# Side-chain swaps in a nanobody against glutaredoxin

The target is glutaredoxin from Pseudomonadota: MAARVEIYTRDFCGYCTRAKALLASKGVDVVEYRAGDDPDKRREMIQRASGTTYPQIFINGRHVGGSDDIHDLDRSGRLDPLLAQPAVA

The starting nanobody, numbered sequentially along its chain, is: QVQLQESGGGLVQAGDSLRLSCTTSGSPLSNYDMGWFRQAPGEEREFGASILENGGTGYADSVKGRFTISRDNAKNTVYLQMNSLKAEDTAVYYCAAFDAQRLGRHSTPDYWGQGTQVTVSS

Here is the predicted structure of the unmutated complex.
Amino acid sequence: MAARVEIYTRDFCGYCTRAKALLASKGVDVVEYRAGDDPDKRREMIQRASGTTYPQIFINGRHVGGSDDIHDLDRSGRLDPLLAQPAVA
Amino acid sequence: QVQLQESGGGLVQAGDSLRLSCTTSGSPLSNYDMGWFRQAPGEEREFGASILENGGTGYADSVKGRFTISRDNAKNTVYLQMNSLKAEDTAVYYCAAFDAQRLGRHSTPDYWGQGTQVTVSS
């Protein structure tokens, strides 16, 4: 697993917990930004994702959405090949 | 709008191989992530294999190592090579397309083919 995965989260977020659990089950390294407590990271999230809800997930810089979106990718067999792609330096 | 048409289904014996084809029209295949799903009698439609627009592939555990999905964008065709077929592979196989811009939006594909029957006897 070589992809760079980023997730923007907040405290007290069941969707964030479920998203992190799915990503952990794939054995990938995940960079977590606690945007709920960091105004700079919240602004960054809103600009990158065009959205204000949590979580927001990026694989190799590409916005893939939130918790429901990565679960949809997983159910359709598209998450694993996305995670297998190497990060672009 | 893309239209999908499956072909290549049929009746085979356990242990045989079969290749399914899915031809796209109305839009270039290169715009889509593609998948093969299957539905056995009395069961829900289930994921079998997927191929992203850039060539990355995924497989359900039940078919991994036996099925190979591939795409030929020049021919607007996606293939499913099915080897070492088992009776449990008996199902209607559906080709499906996901608009690549809608990545992660829903588990349901944006477009479905009409399906092709694969029957694996004994």
């Amino acid at each position: 697993m070589a992809a760079r995965v980023e997730i923007y989260t907040r405290d007290f977020c069941g969707y964030c917990t479920r998203a992190k659990a799915l990503l952990a089950s794939k054995g990938v390294d995940v960079v977590e930004y606690r945007a709920g407590d960091d105004p700079d990271k919240r602004r960054e999230m809103i600009q990158r994702a065009s959205g204000t809800t949590y979580p927001q997930i990026f694989i190799n810089g590409r916005h893939v959405g939130g918790s429901d979106d990565i679960h949809d990718l997983d159910r359709s067999g598209r998450l694993d090949p996305l995670l297998a792609q190497p990060a672009v330096a | 709008q893309v239209q999908l048409q499956e072909s290549g289904g049929g009746l085979v014996q356990a242990g045989d191989s079969l290749r399914l084809s899915c031809t796209t029209s109305g839009s270039p295949l290169s715009n889509y992530d593609m998948g093969w799903f299957r539905q056995a009698p009395g069961e829900e439609r289930e994921f079998g294999a997927s191929i992203l627009e850039n060539g990355g592939t995924g497989y359900a555990d039940s078919v991994k190592g036996r099925f190979t999905i591939s795409r030929d964008n020049a021919k607007n065709t996606v293939y499913l090579q099915m080897n070492s077929l088992k009776a449990e592979d008996t199902a209607v196989y559906y080709c499906a397309a996901f608009d690549a811009q809608r990545l992660g939006r829903h588990s349901t594909p944006d477009y479905w083919g009409q399906g092709t029957q694969v029957t694996v006897s004994s």

Every structure and binding outcome here comes from computational prediction, not measurement.

## Round 1: L52I+F98Y

L52I+F98Y is predicted to impair binding relative to the starting design. The template, meaning the best design so far, stays unchanged. Its Leu52 rests against target Arg78, Pro81 and Leu82, and its Phe98 against target Ser76 and Arg78. The variant has no reliable pose, so either the shifted branch at 52 or the added hydroxyl at 98 could be responsible.

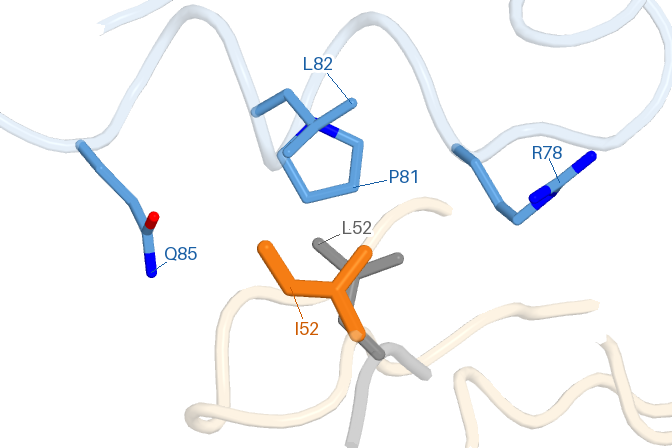
L52I, with the old side chain gray, the new one orange, and target Arg78, Pro81, Leu82 and Gln85 blue. Throughout, dashed lines are the polar contacts of just the one model drawn; the text follows the consensus of the predictions, so the two can differ.

## Round 2: G58N

With G58N applied, predicted binding is reduced, and the swap is dropped. Binder Gly58, in CDR2, only grazes target Gly77 and Pro81. A side chain may be awkward to accommodate here in this template, but the variant cannot be placed well enough to tell.

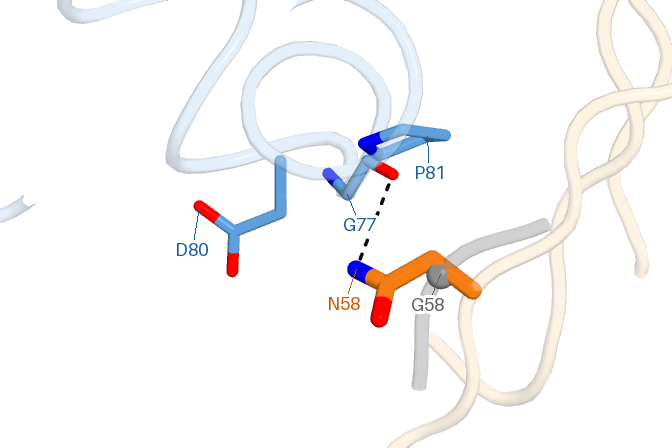
G58N beside target Gly77, Asp80 and Pro81.

## Round 3: T57V

For T57V, predicted affinity shows no real departure from the template, which keeps Thr57. Threonine and valine both just brush target Pro81. They are similar in shape, so the hydroxyl that distinguishes them seems to contribute little.

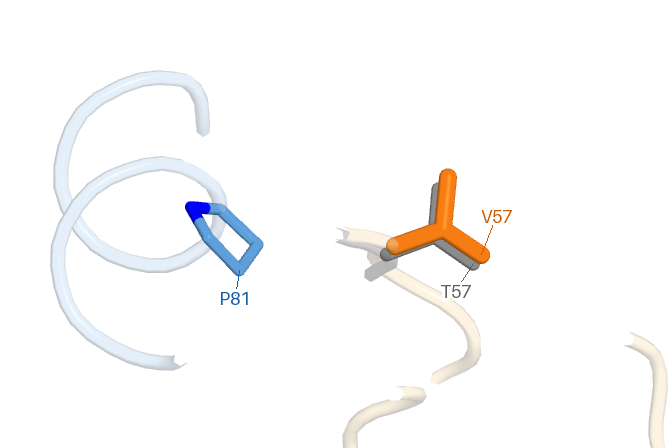
T57V near target Pro81.

## Round 4: T57L

Carrying T57L, the binder is expected to bind much like the template, and Thr57 again stays. The larger leucine still only skims target Pro81. Elsewhere, binder Leu103 loses its contact with target Leu73, at no apparent net cost.

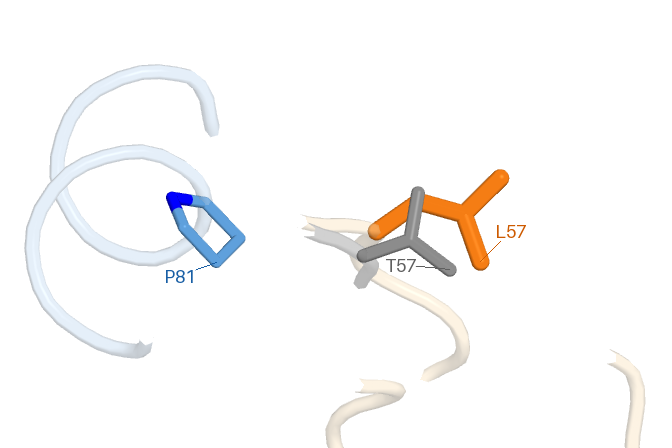
T57L near target Pro81.

## Round 5: G56L+G58N+H106M

G56L+G58N+H106M appears to improve modelled binding, and the variant becomes the template. Where binder Gly56 hardly reaches target Pro81, Leu56 lies against both Pro81 and Gln85. Binder Asn58 replaces glycine's faint contacts with a hydrogen bond to the backbone of target Gly77 and packing against Pro81. In CDR3, the backbone hydrogen bond from His106 to target Asp72 disappears, and Met106 finds no steady partner.

The added CDR2 contacts plausibly outweigh that loss, although no single swap can take the credit. G58N is unfavorable alone, so either its effect depends on its neighbors or the other swaps compensate for it.

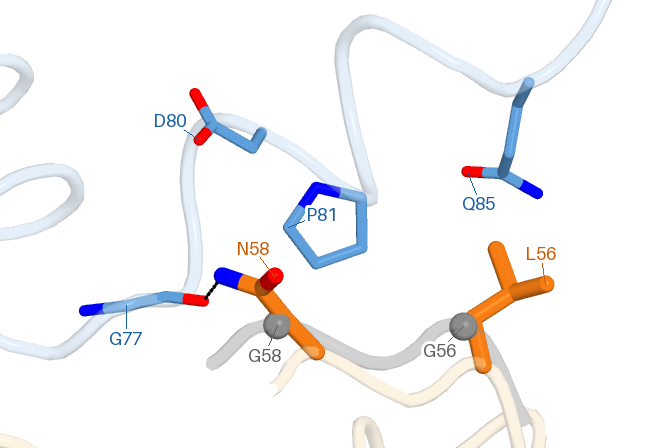
G58N and G56L with target Gly77, Asp80, Pro81 and Gln85.

## Round 6: L103T

With L103T applied, predicted binding is greatly reduced, so the template keeps Leu103. This CDR3 leucine sits against Arg62 and Val64 on a target strand. The variant gives no dependable pose, but the shorter, more polar threonine probably cannot cover the same surface.

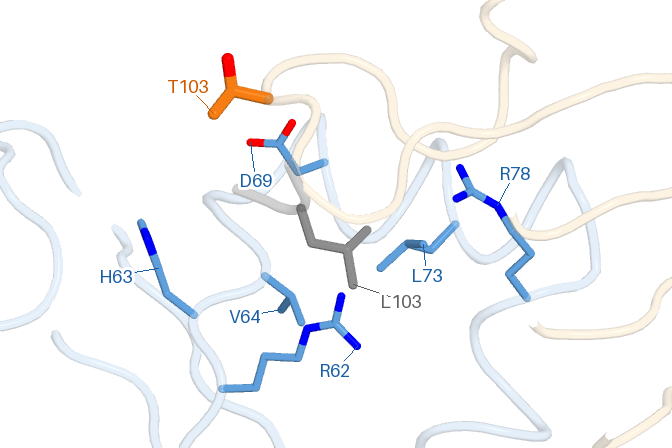
L103T laid onto the earlier pose, with target Arg62, His63, Val64 and Leu73.

## Round 7: D33E

For D33E, predicted affinity declines steeply from the template, and the swap is discarded. Binder Asp33, in CDR1, lies against target Arg78 and forms a salt bridge with it. Glutamate keeps the charge but adds a methylene, and no convincing complex emerges. The pairing seems to depend on reach as well as charge.

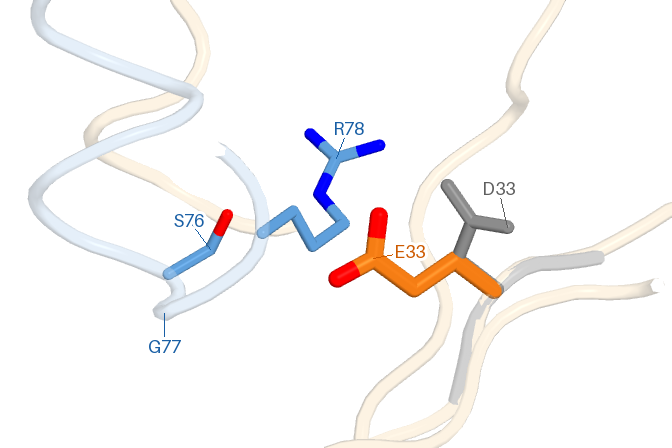
D33E laid onto the earlier pose, with target Ser76, Gly77 and Arg78.

## Round 8: S50Q

Carrying S50Q, the binder is predicted to bind far worse than the template, which retains Ser50. That serine hydrogen-bonds to the backbone of target Gly77. Glutamine can also form hydrogen bonds, but is probably too long for so close an approach; its placement remains uncertain.

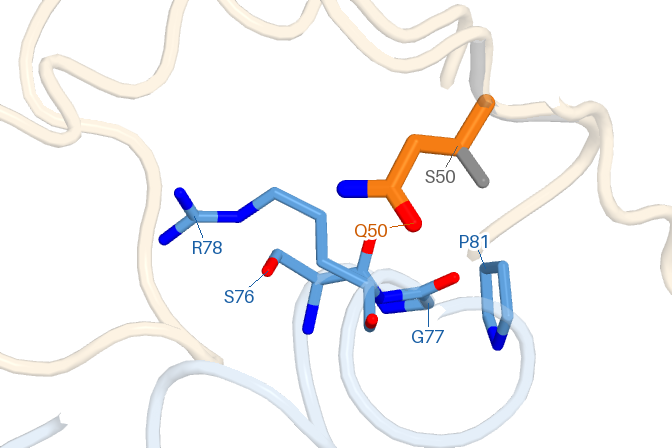
S50Q laid onto the earlier pose, with target Ser76, Gly77, Arg78 and Pro81.

## Round 9: N58G+L103Y

N58G+L103Y appears to improve modelled binding greatly, and both swaps enter the template. Binder Tyr103 keeps leucine's contacts with target Arg62 and Val64 and also reaches Leu82. Restoring binder Gly58 gives up the hydrogen bond to target Gly77 and leaves only light contact there and at Pro81.

A broad aromatic ring may cover the target surface more fully, which would fit the poor result with threonine. Removing Asn58 may also help, given round 2, and the two contributions cannot be separated. A design can evidently lose a hydrogen bond and still advance.

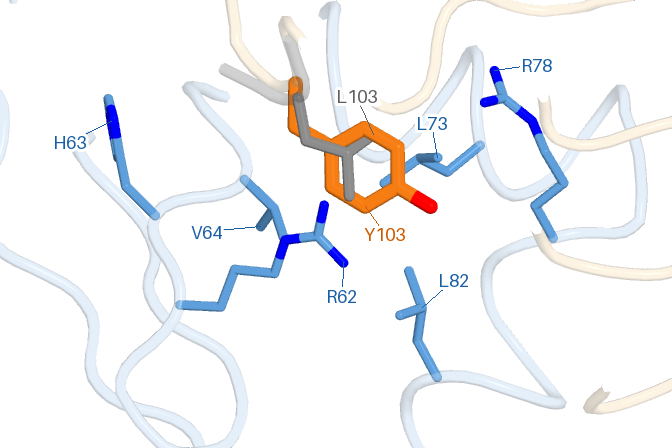
L103Y among target Arg62, Val64, Leu73, Arg78 and Leu82.

## Round 10: D33Y

With D33Y applied, expected binding is sharply reduced, and the template keeps Asp33. Tyrosine is bulky and neutral, so it cannot replace the salt bridge to target Arg78. No trustworthy pose results, but together with D33E this suggests a need for a short acidic side chain.

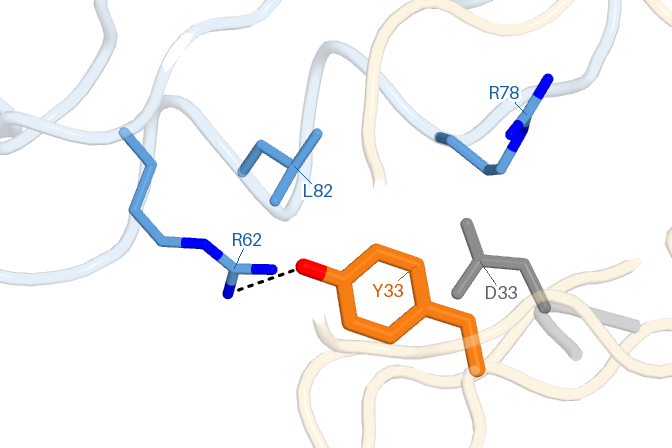
D33Y with target Arg62, Arg78 and Leu82.

## Round 11: L56W

For L56W, predicted affinity improves over the template, and the swap is carried forward. Binder Leu56 contacts target Pro81 and Gln85, whereas Trp56 lies against Ala84, Gln85 and Pro86. The contact thus shifts toward the end of the target helix and the loop beyond it. The wide indole ring plausibly suits the nonpolar surfaces of alanine and proline.

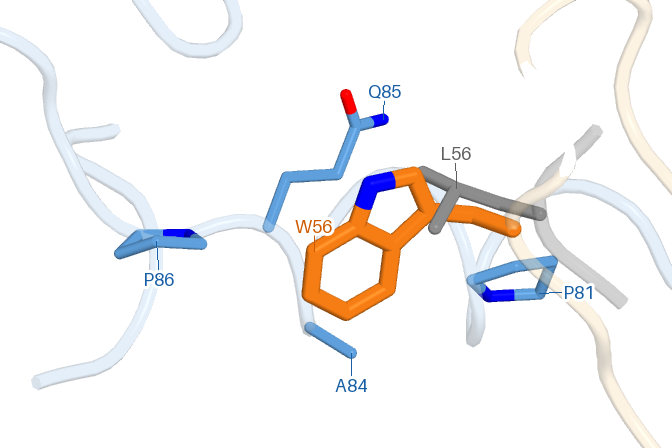
L56W with target Pro81, Ala84, Gln85 and Pro86.

## Round 12: D33E+G58F+F98I

Carrying D33E+G58F+F98I, the binder is expected to bind far worse than the template, which stands. The swaps alter two binder partners of target Arg78, Asp33 and Phe98, and put a ring where binder Gly58 grazes target Pro81. The new contacts are unresolved. D33E is already damaging alone, so little can be concluded about the other two.

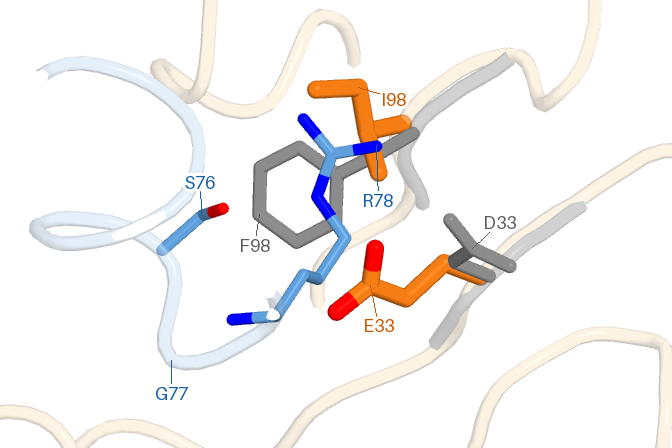
D33E and F98I laid onto the earlier pose, with target Ser76, Gly77 and Arg78.

## Round 13: G58D+G104Q

G58D+G104Q is predicted to impair binding severely, and neither swap is kept. Binder Gly58 lightly touches target Pro81, while binder Gly104 skims target Val64, Gly65 and Asp69. Glycine permits close approaches and unusual backbone angles, and either could be lost here. Without a credible pose, the contacts do not settle the cause.

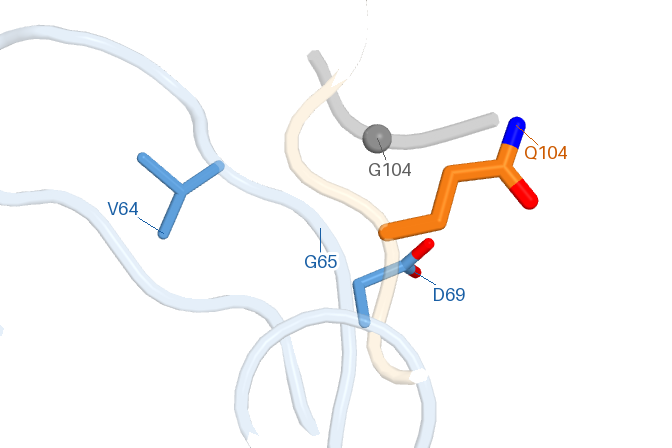
G104Q laid onto the earlier pose, with target Val64, Gly65 and Asp69.

## Round 14: S50W+F98W+G104F

With S50W+F98W+G104F applied, computed binding is much weaker, and the template is unchanged. Large rings replace binder Ser50 at the backbone of target Gly77, binder Phe98 against target Ser76 and Arg78, and binder Gly104 near target Val64. Crowding is a reasonable inference, though the variant has no settled pose in which to locate it.

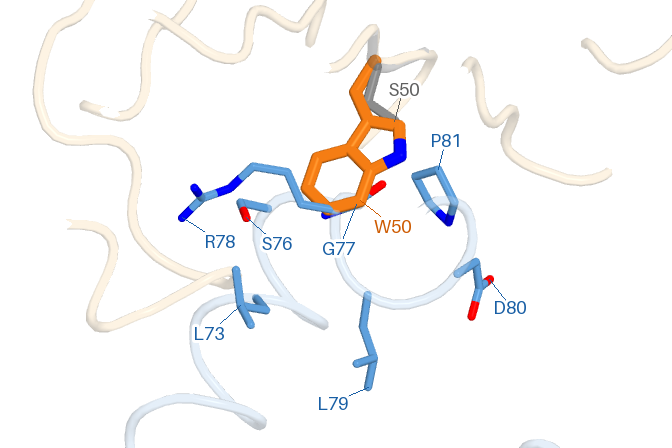
S50W laid onto the earlier pose, with target Leu73 and Ser76 through Pro81.

## Round 15: W56Y+T57S+F98I

For W56Y+T57S+F98I, predicted affinity falls far below that of the template, and the variant is set aside. It shrinks the binder ring that covers target Ala84 through Pro86 and removes the one against target Ser76 and Arg78. Since binder position 57 tolerates other swaps, the aromatic changes are likelier causes, but neither is isolated and the new contacts are unknown.

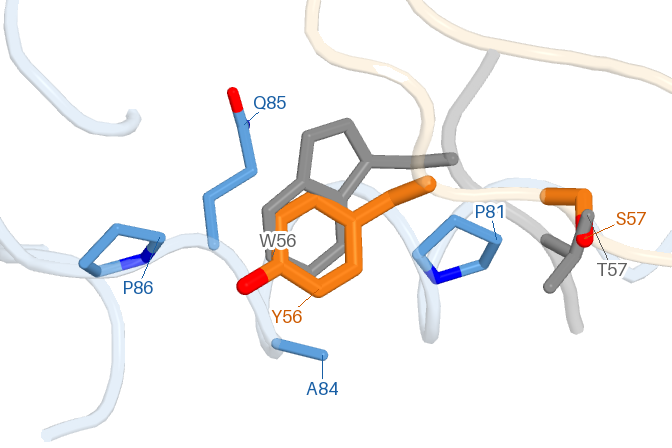
W56Y and T57S with target Pro81, Ala84, Gln85 and Pro86.

## Round 16: D99E

Carrying D99E, the binder is predicted to bind far worse than the template, so Asp99 stays. This residue makes only glancing contact with target Arg78, and the variant cannot be placed reliably. Direct contacts do not explain so large a loss; Asp99 may help hold CDR3 in shape.

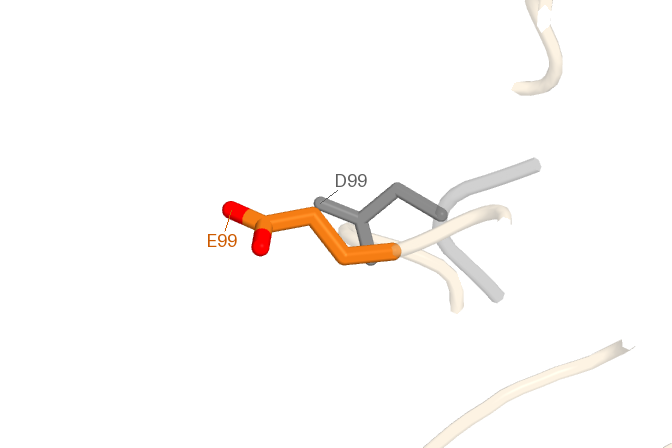
D99E, with no target residue close enough to be drawn.

## Round 17: S50M+G58Y+D99E

S50M+G58Y+D99E appears to impair modelled binding heavily, and all three are dropped. Methionine lacks the hydroxyl of binder Ser50, the hydrogen-bond partner of target Gly77, and tyrosine adds bulk near target Pro81. No clear pose emerges, and D99E alone could account for the decline.

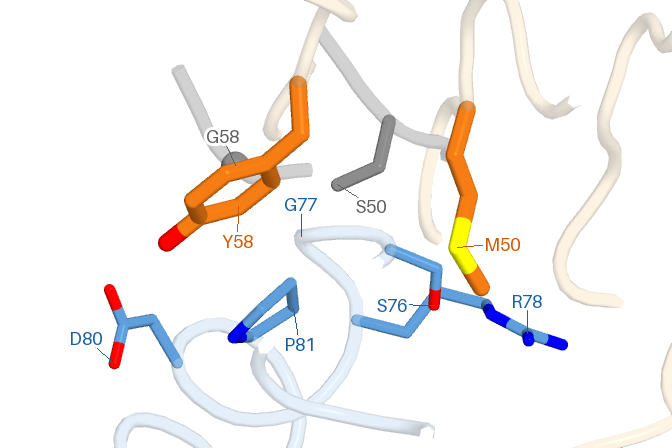
G58Y and S50M with target Ser76, Gly77, Arg78, Asp80 and Pro81.

## Round 18: S50G+L52P+Y103F

With S50G+L52P+Y103F applied, predicted binding is greatly reduced, and the template holds. Glycine removes the binder side chain facing target Gly77. Proline constrains the backbone where binder Leu52 meets target Arg78, Pro81 and Leu82, and phenylalanine strips the hydroxyl from binder Tyr103. Any of these could matter, and the uncertain pose cannot distinguish them.

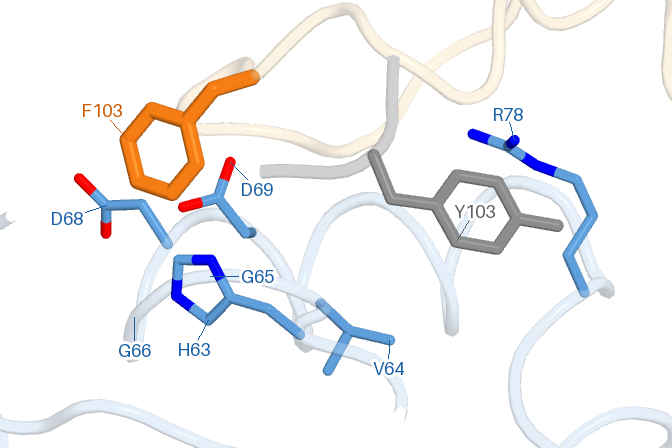
Y103F laid onto the earlier pose, with target His63, Val64, Asp69 and Arg78.

## Round 19: D33E+N54F

For D33E+N54F, predicted affinity drops far below that of the template, and neither swap is adopted. Phenylalanine's side chain cannot reproduce the hydrogen bond from binder Asn54 to target Gln85, while glutamate again lengthens the partner of target Arg78. The variant lacks a dependable pose, and the known cost of D33E obscures any effect of N54F.

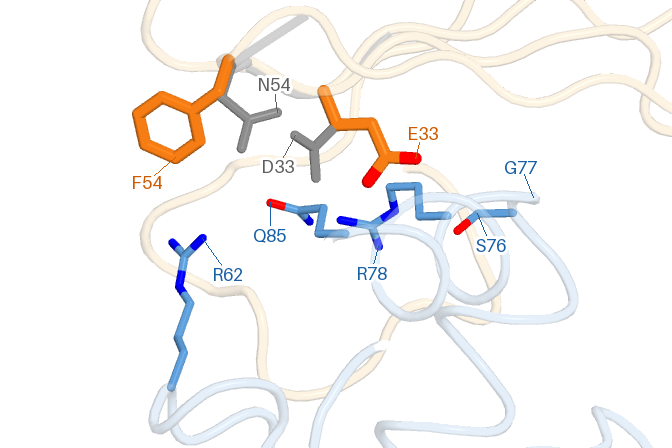
D33E and N54F laid onto the earlier pose, with target Arg62, Arg78 and Gln85.

## The final design: G56W+L103Y+H106M

The best design is the template from round 11: QVQLQESGGGLVQAGDSLRLSCTTSGSPLSNYDMGWFRQAPGEEREFGASILENGWTGYADSVKGRFTISRDNAKNTVYLQMNSLKAEDTAVYYCAAFDAQRYGRMSTPDYWGQGTQVTVSS

It is predicted to bind far better than the starting nanobody, and its interface is modelled with confidence. Binder Met106 now rests against target Asp68 and Asp69, although its own contribution is never isolated.

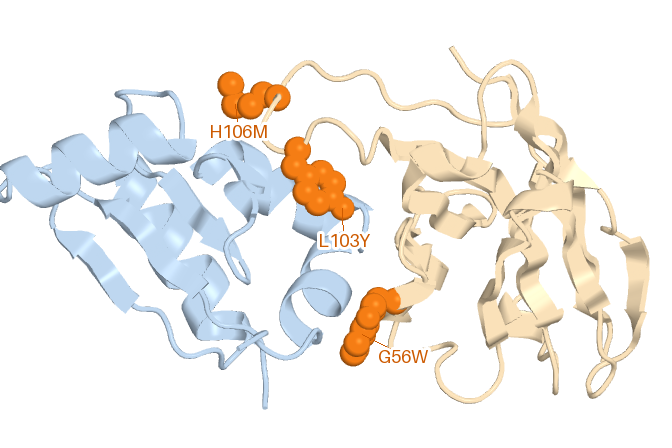
The final complex, with the target pale blue, the binder pale orange, and the side chains changed by G56W+L103Y+H106M as orange spheres.

## What this target wants from a binder

The predictions favor a close fit around target Ser76, Gly77 and Arg78. The binder supplies a short acid, Asp33, for the salt bridge and a small hydrogen-bonding residue, Ser50, for the backbone. Its Phe37, Phe47, Leu52 and Phe98 provide nonpolar packing around them. Further hydrogen bonds run from binder Asn54 to target Gln85 and from the backbone of binder Ala100 to target Arg62.

Beside this core, the predictions favor large aromatic side chains on the binder. Trp56 covers target Ala84 through Pro86 and is supported by a single swap. Tyr103 spans target Arg62, Val64 and Leu82, with a gain seen alongside the return to Gly58. Binder position 57 accepts threonine, valine or leucine about equally.

The predictions disfavor lengthening binder Asp33, Ser50 or Asp99, placing a neutral ring at 33, or putting a small polar residue at 103. On the weaker evidence of combined swaps, they also favor keeping Leu52 and Phe98 and avoiding bulk at Gly58 and Gly104.